# Shaping a minibinder for ribosomal protein bL25

The target is bL25 from Acetoanaerobium, a protein of the large ribosomal subunit, or possibly one domain of it.

Target sequence: MKLMKRDEKAGALRKQDMIPGVVYGHGIDAISVKVPRKEFVKSYEKFRQTKTFNCEIDQSPHQVYIKDVQRDVLNPEKITHFDLLKVSASDKIHTRLPIVLLGRENIERQGLIVQQSLNDIDVKYQVGKGLESIEVDIADFKDGDTLKVSDVKVPDYVDVLEDMDMLVASIAHPRVEAEPVEGEAAEVPLVE

The binder is a helical miniprotein of 64 residues.

Starting sequence: GYDYYYLYRYFLKKFQDRYYDEYGEDLSDEELEEAMDRMSERELRRFFGDETLREFKEFRRERQ

Co-folded model of the target and the binder:
Amino acid sequence: MKLMKRDEKAGALRKQDMIPGVVYGHGIDAISVKVPRKEFVKSYEKFRQTKTFNCEIDQSPHQVYIKDVQRDVLNPEKITHFDLLKVSASDKIHTRLPIVLLGRENIERQGLIVQQSLNDIDVKYQVGKGLESIEVDIADFKDGDTLKVSDVKVPDYVDVLEDMDMLVASIAHPRVEAEPVEGEAAEVPLVE
Amino acid sequence: GYDYYYLYRYFLKKFQDRYYDEYGEDLSDEELEEAMDRMSERELRRFFGDETLREFKEFRRERQ
Repeated sequence: MKLMKRDEKAGALRKQDMIPGVVYGHGIDAISVKVPRKEFVKSYEKFRQTKTFNCEIDQSPHQVYIKDVQRDVLNPEKITHFDLLKVSASDKIHTRLPIVLLGRENIERQGLIVQQSLNDIDVKYQVGKGLESIEVDIADFKDGDTLKVSDVKVPDYVDVLEDMDMLVASIAHPRVEAEPVEGEAAEVPLVE
Repeated sequence: GYDYYYLYRYFLKKFQDRYYDEYGEDLSDEELEEAMDRMSERELRRFFGDETLREFKEFRRERQ
């Protein structure tokens, strides 16, 4: 990704289909930059906020990762601003990894509900490693089962920074609210 | 130290870009600094993402 230094304010760049950003890190001053939207989107699709890549600022190479992005309120797919953190090989990436629950469809076909309370997990891992998500197989989970952060298996190189007791997901049955029940406690309806 | 200087410069440039997006106004560095100093954490959430705001709060705490 080839970055251009800029003097213009962020709003002026929208007419040019450019995305404004900031590059920062140890050993450099914070630099206001711009990049064509198409070029940024290609890098974002490939690296997300989870992998390092090389960029160029005034012909000077830097190893960076996308630390943060801002999105349009009305069109969340449109990134309107980005931050790049300069790193070295001895640094760690600090990011949030999506938690992807595998087998959710099988659970839902059985008439159960998967309640996901935590959609991503706060982590650190060495520069040069790459992870797009953490996948957890829940196909064998049953009504009332819970998944906590402590139950999530991660590669050995990943440091989890989340509270280990935090709930990630739970399996519940739907409540059937029969109306009205003739003055007695309704039996729990069987869902087949 | 040197670490807090580059973070300070980053916070200014980030806030400047976001302030322009929010209000359509160009402010001087001094005006941006004054605005950041006066704003509450809730107000700052409009300008910083969660990661940046957490770092900014740590930065301010160390600058007593």

The site on the target is a face of strands bearing V22, Y24, D68, Q70, H81 and D83. It is bordered by a loop carrying H26 and D29 and by a basic stretch containing R6, K9 and R14. The binder lays its first helix across this face, with its fourth helix alongside.

Every structure and outcome here is a computed prediction, with no measurement behind it. Each round alters the working design, meaning the best one so far.

## 1. Y6D and F48L

Binder Y6 rests against target Y24, G25 and H26, while binder F48 makes no lasting contact. Does the Y6D/F48L variant bind more tightly than the start?

Prediction: Yes, it binds more tightly, and both changes carry forward.

D6 sits near the like charge of target D29, and L48 only grazes target D68 and Q70, so neither explains the gain. Shifts elsewhere may help: binder Y2 reaches target G25 and L85, and binder K14 gains a salt bridge to target D68, although binder E55 loses one to target K67.

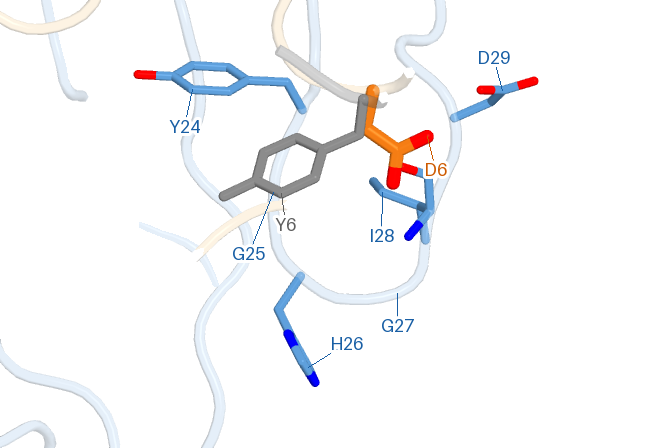
Y6D near target Y24, H26 and D29, with the old side chain gray, the new one orange and target residues blue. These views use one predicted model apiece and draw its polar contacts as dashes; a bond that most other predictions lack is treated as absent in the text.

## 2. D17S and E55W

Binder D17 forms a salt bridge with target R6, touches A10 and hydrogen-bonds to H81. Binder E55 hydrogen-bonds to target Y24. Were the binder to carry D17S and E55W, how would it fare?

Prediction: Likely far worse than the working design.

The model cannot place this variant reliably. Serine may be too short to replace aspartate's contacts, or tryptophan too bulky beside the target.

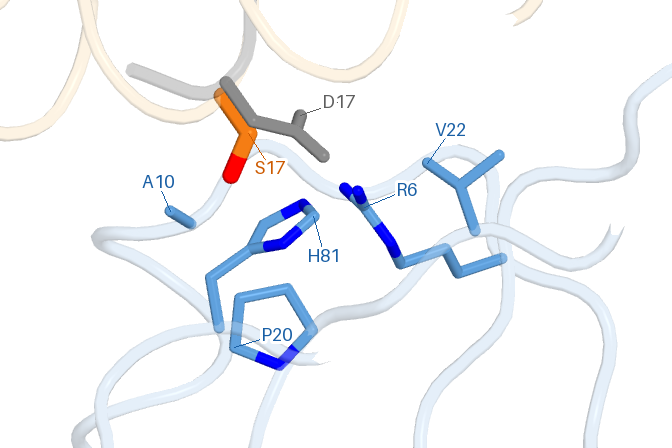
D17S with target R6, A10 and H81.

## 3. R9Y and Y10D

Binder R9 brushes target A30. Binder Y10 lies over target V22, Y24 and D83, hydrogen-bonding to the last. Are R9Y and Y10D likely to make the binder stickier?

Prediction: No, likely less sticky.

The binder docks differently, and neither new residue holds a steady contact. Plausibly, an acid suits neither the nonpolar V22 nor the acidic D83 of the target.

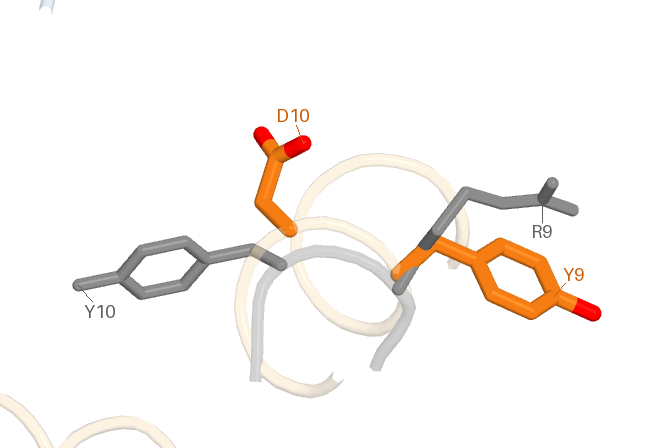
Y10D and R9Y, with the old binder laid onto the new pose and no target residue near enough to draw.

## 4. R18H and E51D

Binder R18 leans on target Q70, and binder E51 on target D68. What is the call on R18H with E51D: keep, cut or indifferent?

Prediction: Cut; binding worsens greatly.

No dependable pose emerges. Both side chains get shorter, so lost reach is possible, but the modest original contacts hardly explain so large a fall.

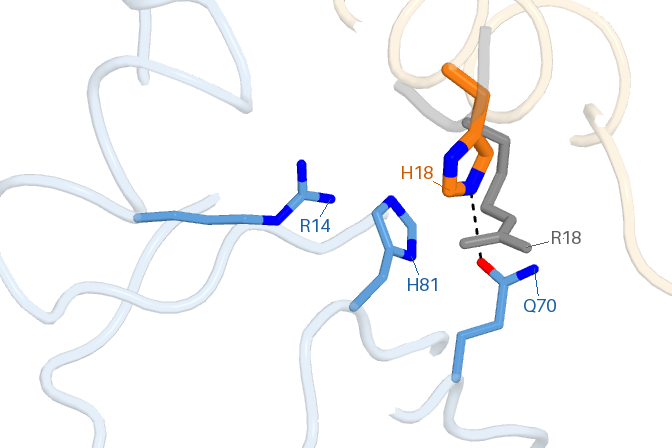
R18H with target R14, Q70 and H81.

## 5. Y10W and E51M

Binder Y10 covers target V22, Y24 and D83, and binder E51 touches target D68. Will Y10W and E51M let the binder engage more strongly?

Prediction: No, much less strongly.

The variant has no trustworthy placement. Tryptophan's double ring may overfill the space that tyrosine occupies, though methionine could share the blame.

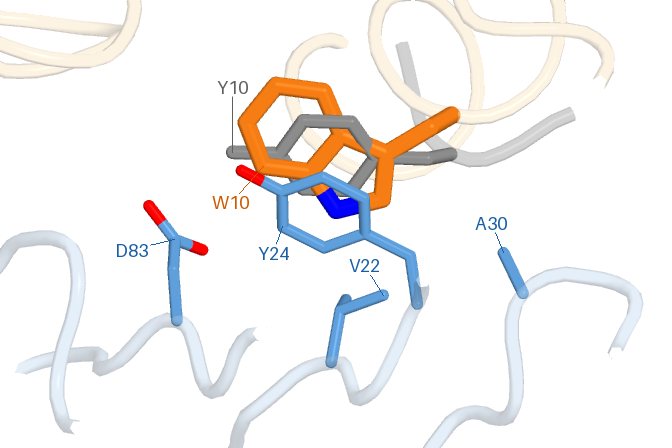
Y10W with target V22, Y24 and D83.

## 6. Y10F and Y20E

Binder Y10 donates its hydrogen bond to target D83, while binder Y20 rests on target G11. How do Y10F and Y20E affect the thermodynamic favourability of binding?

Prediction: It goes up, and both changes join the working design.

F10 keeps the ring's packing without the hydrogen bond, and binder T52 now bonds to target D83. E20 lies along target K9 and hydrogen-bonds to the backbone of target A10. An acid seems well suited to this basic edge, though either change could supply the gain.

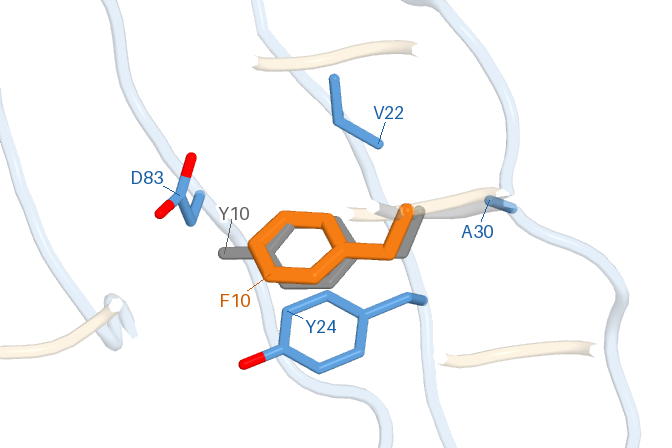
Y10F with target V22, Y24 and D83.

## 7. F10I and K13L

Binder F10 sits on target V22, Y24 and D83, and binder K13 stretches across target V22 and A30. Does the F10I/K13L variant bind more tightly?

Prediction: No; binding is far weaker.

The model finds no convincing pose. Both replacements are nonpolar, but their branched shapes may fit less well than a flat ring and a long, flexible chain.

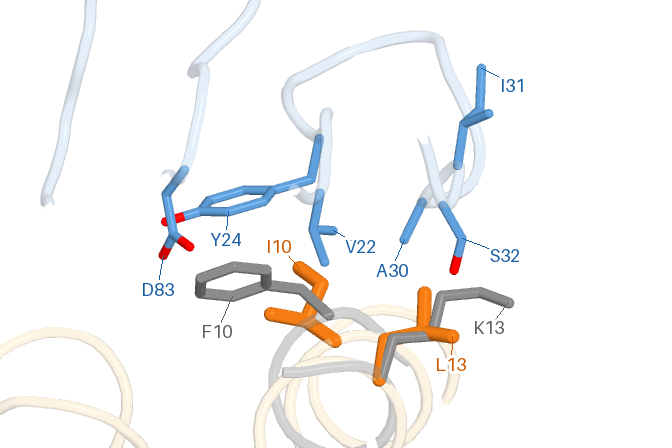
K13L and F10I with target V22, Y24, A30 and D83.

## 8. E20T and D21G

Binder E20 contacts target K9 and the A10 backbone, and binder D21 forms a salt bridge with target R14. How would a binder carrying E20T and D21G fare?

Prediction: Likely far worse than the working design.

T20 only skims target A10 and G11, and G21 holds target R14 through a backbone hydrogen bond. Removing negative charge beside a basic patch is the likely cost, and glycine may also loosen the helix.

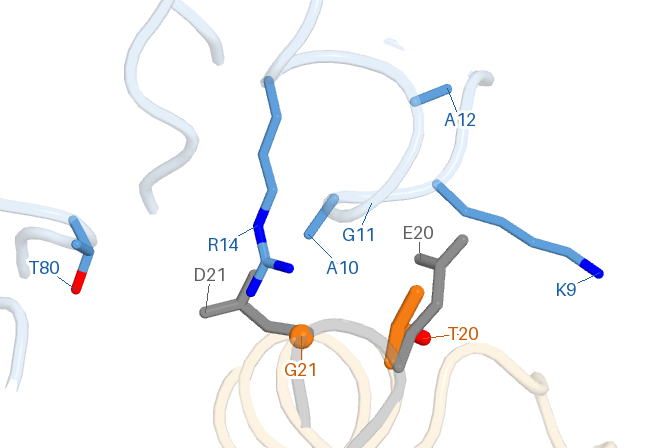
E20T and D21G with target K9, A10, G11 and R14.

## 9. K13A and E55R

Binder K13 covers target V22 and A30, and binder E55 hydrogen-bonds to target Y24. Are K13A and E55R likely to make the binder stickier?

Prediction: No, likely much less sticky.

No reliable complex is found. Alanine may leave a gap, while arginine may be repelled by target K67, which E55 pairs with in the starting design.

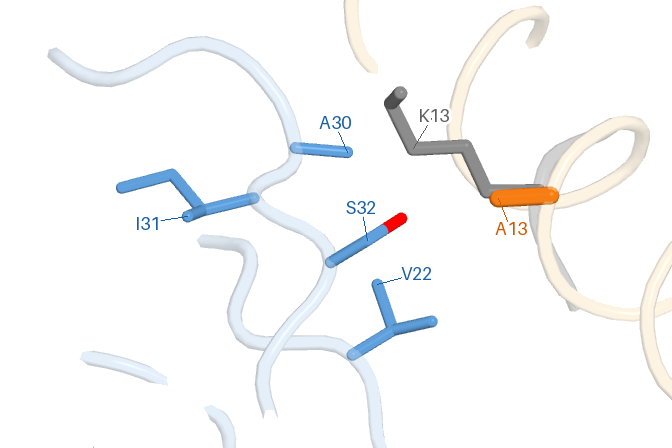
K13A with target V22 and A30.

## 10. F10Y and R54K

Binder F10 lies against target V22, Y24 and D83, while binder R54 grazes target H94 and D122. Keep, cut or indifferent on F10Y with R54K?

Prediction: Cut; binding worsens.

Y10 regains its hydrogen bond to target D83, and K54 only brushes target D122. Meanwhile, binder E51 loses touch with target K67 and D68, salt bridge included. Together with round 6, this hints that the hydroxyl is dispensable, though neither round isolates it.

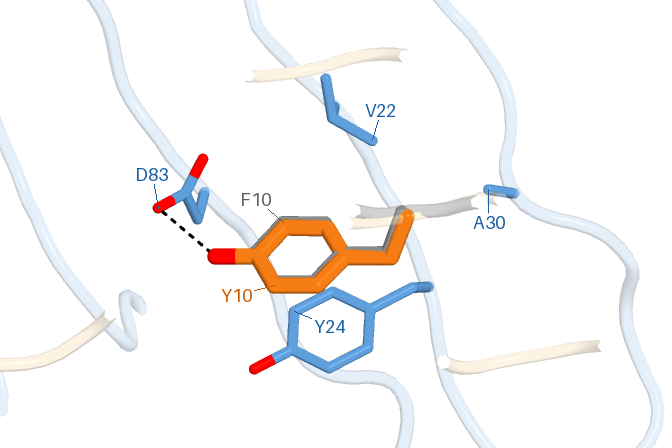
F10Y with target V22, Y24 and D83.

## 11. R9F and E20M

Binder R9 just reaches target A30, and binder E20 holds target K9 and the A10 backbone. Will R9F and E20M let the binder engage more strongly?

Prediction: No, much less strongly.

F9 makes the same faint contact as arginine. M20 still lies along target K9 but lacks the charge and the backbone bond, suggesting that length alone is not enough here.

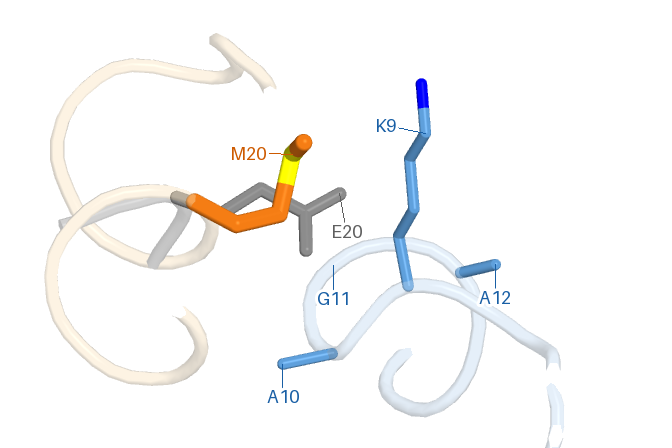
E20M with target K9, A10 and G11.

## 12. D17Q and D26Y

Binder D17 contacts target R6, A10 and H81, and binder D26 forms a salt bridge with target K9. What do D17Q and D26Y do to the favourability of binding?

Prediction: It goes down sharply.

The binder's position becomes uncertain. Each change removes an acid paired with a basic target residue, and the new side chains apparently offer nothing to compensate.

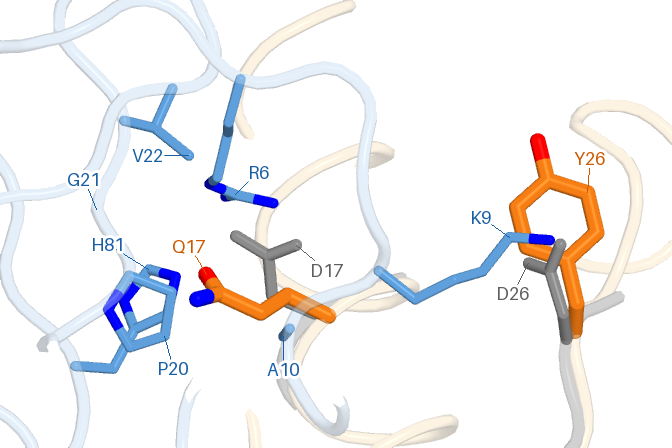
D17Q and D26Y laid onto the earlier design's pose, with target R6, K9 and H81.

## 13. R9F and F10L

Binder R9 lightly touches target A30, and binder F10 covers target V22, Y24 and D83. Does the R9F/F10L variant bind more tightly?

Prediction: No; binding is far weaker.

No credible pose remains. Because a pose survives with R9F in round 11, suspicion falls on leucine, which may cover this patch less well than a ring.

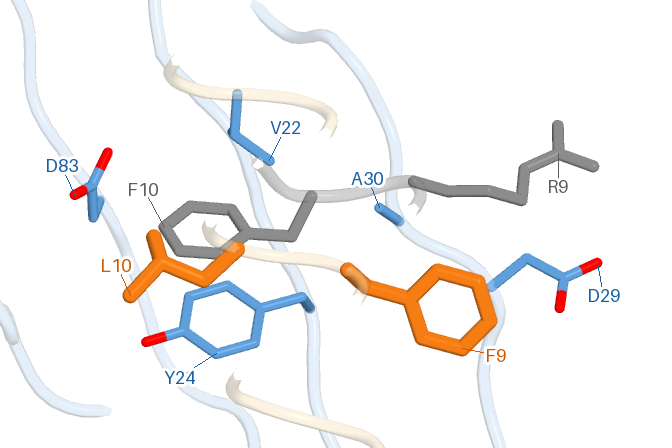
F10L and R9F with target V22, Y24, A30 and D83.

## 14. K14F and D26E

Binder K14 forms salt bridges with target D68 and D83, hydrogen-bonds to Q70 and touches H81. Binder D26 pairs with target K9. How would the binder fare with K14F and D26E?

Prediction: Likely far worse than the working design.

The model cannot settle on a placement. Phenylalanine offers the target's acids neither charge nor hydrogen bonds, which is a likely cause, although D26E may contribute.

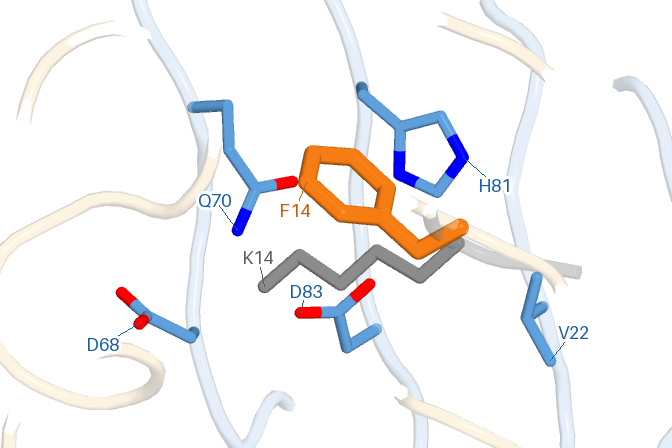
K14F with target D68, Q70, H81 and D83.

## 15. D6Y and D17H

Binder D6 sits near target D29, and binder D17 pairs with target R6 while contacting A10 and H81. Are D6Y and D17H likely to make the binder stickier?

Prediction: Yes, likely much stickier, and both changes are kept.

Y6 returns to target Y24, G25 and H26, removing the like-charge encounter. H17 nestles against target V22, S32 and H81, hydrogen-bonding to the latter two, while binder E20 takes over the salt bridge to target R6. Histidine's blend of ring and polar atoms may succeed where serine and glutamine do not, but its share of the gain is unknown.

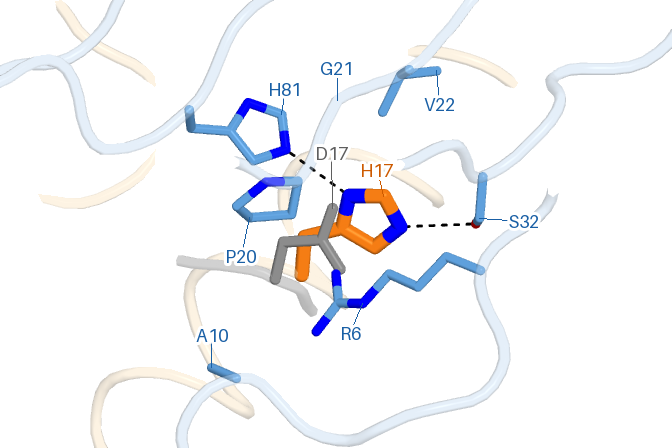
D17H with target R6, V22, S32 and H81.

## 16. D26E and T52E

Binder D26 now only grazes target K9, and binder T52 skims target D68 and D83. What is the call on D26E with T52E?

Prediction: Cut; binding worsens greatly.

The variant lacks a dependable pose. E52 would bring negative charge toward the target's aspartates, a plausible penalty. However, D26E is also present in round 14, so it cannot be cleared.

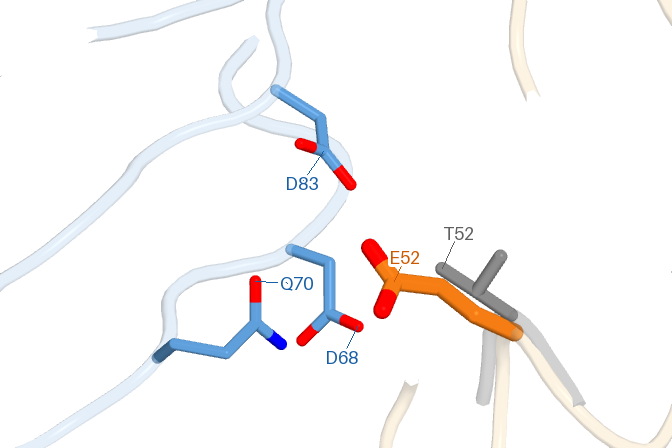
T52E laid onto the earlier design's pose, with target D68, Q70 and D83.

## 17. K13L and E20Y

Binder K13 lies over target V22 and A30. Binder E20 pairs with target R6, touches K9 and bonds to the A10 backbone. Will K13L and E20Y let the binder engage more strongly?

Prediction: No, much less strongly.

L13 keeps lysine's contacts and adds target I31 and S32. Y20 moves to target G11 and A12, giving up the salt bridge and backbone bond, and binder H17 shifts from target V22 toward R6. Losing glutamate's polar contacts probably outweighs the added packing.

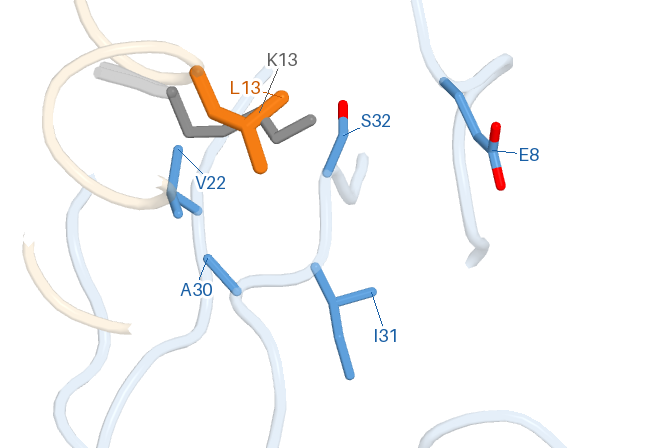
K13L with target V22, A30, I31 and S32.

## What this target wants

The best design comes from round 15 and is predicted to bind far better than the start, with a confidently modelled interface. It carries Y10F, D17H, Y20E and F48L, with position 6 back to tyrosine.

Final sequence: GYDYYYLYRFFLKKFQHRYEDEYGEDLSDEELEEAMDRMSERELRRFLGDETLREFKEFRRERQ

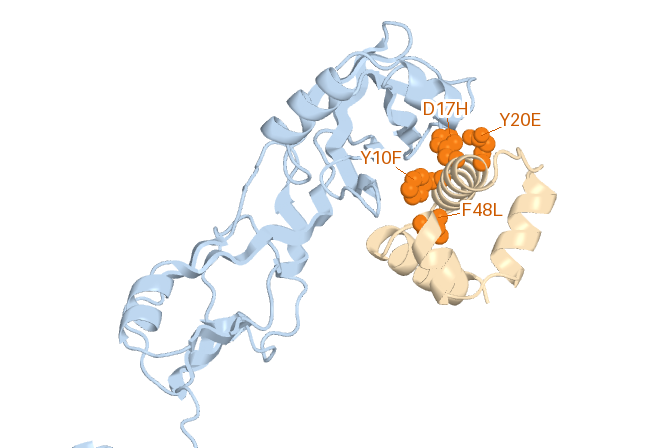
The final complex, with the target pale blue, the binder pale orange and side chains that differ from the start as orange spheres.

Since the changes come in pairs, preferences at single positions are inferences. The predictions favor an interface carried by the binder's first helix, with Y6 against target Y24, G25 and H26, and a single aromatic ring at position 10, preferably phenylalanine, over target V22 and Y24. Beside them, they favor the long K13 across target V22 and A30, the positive K14 between target D68 and D83, and the polar ring of H17 against target S32 and H81.

At the edges, the predictions favor complementary charge: binder E20 and D21 toward target R6 and R14, binder E55 toward target K67, and binder R9 toward target D29. They argue against an aliphatic, acidic or oversized residue at binder position 10, against removing the charges at 14, 20 and 21, and against adding an acid at 52, beside the target's aspartates.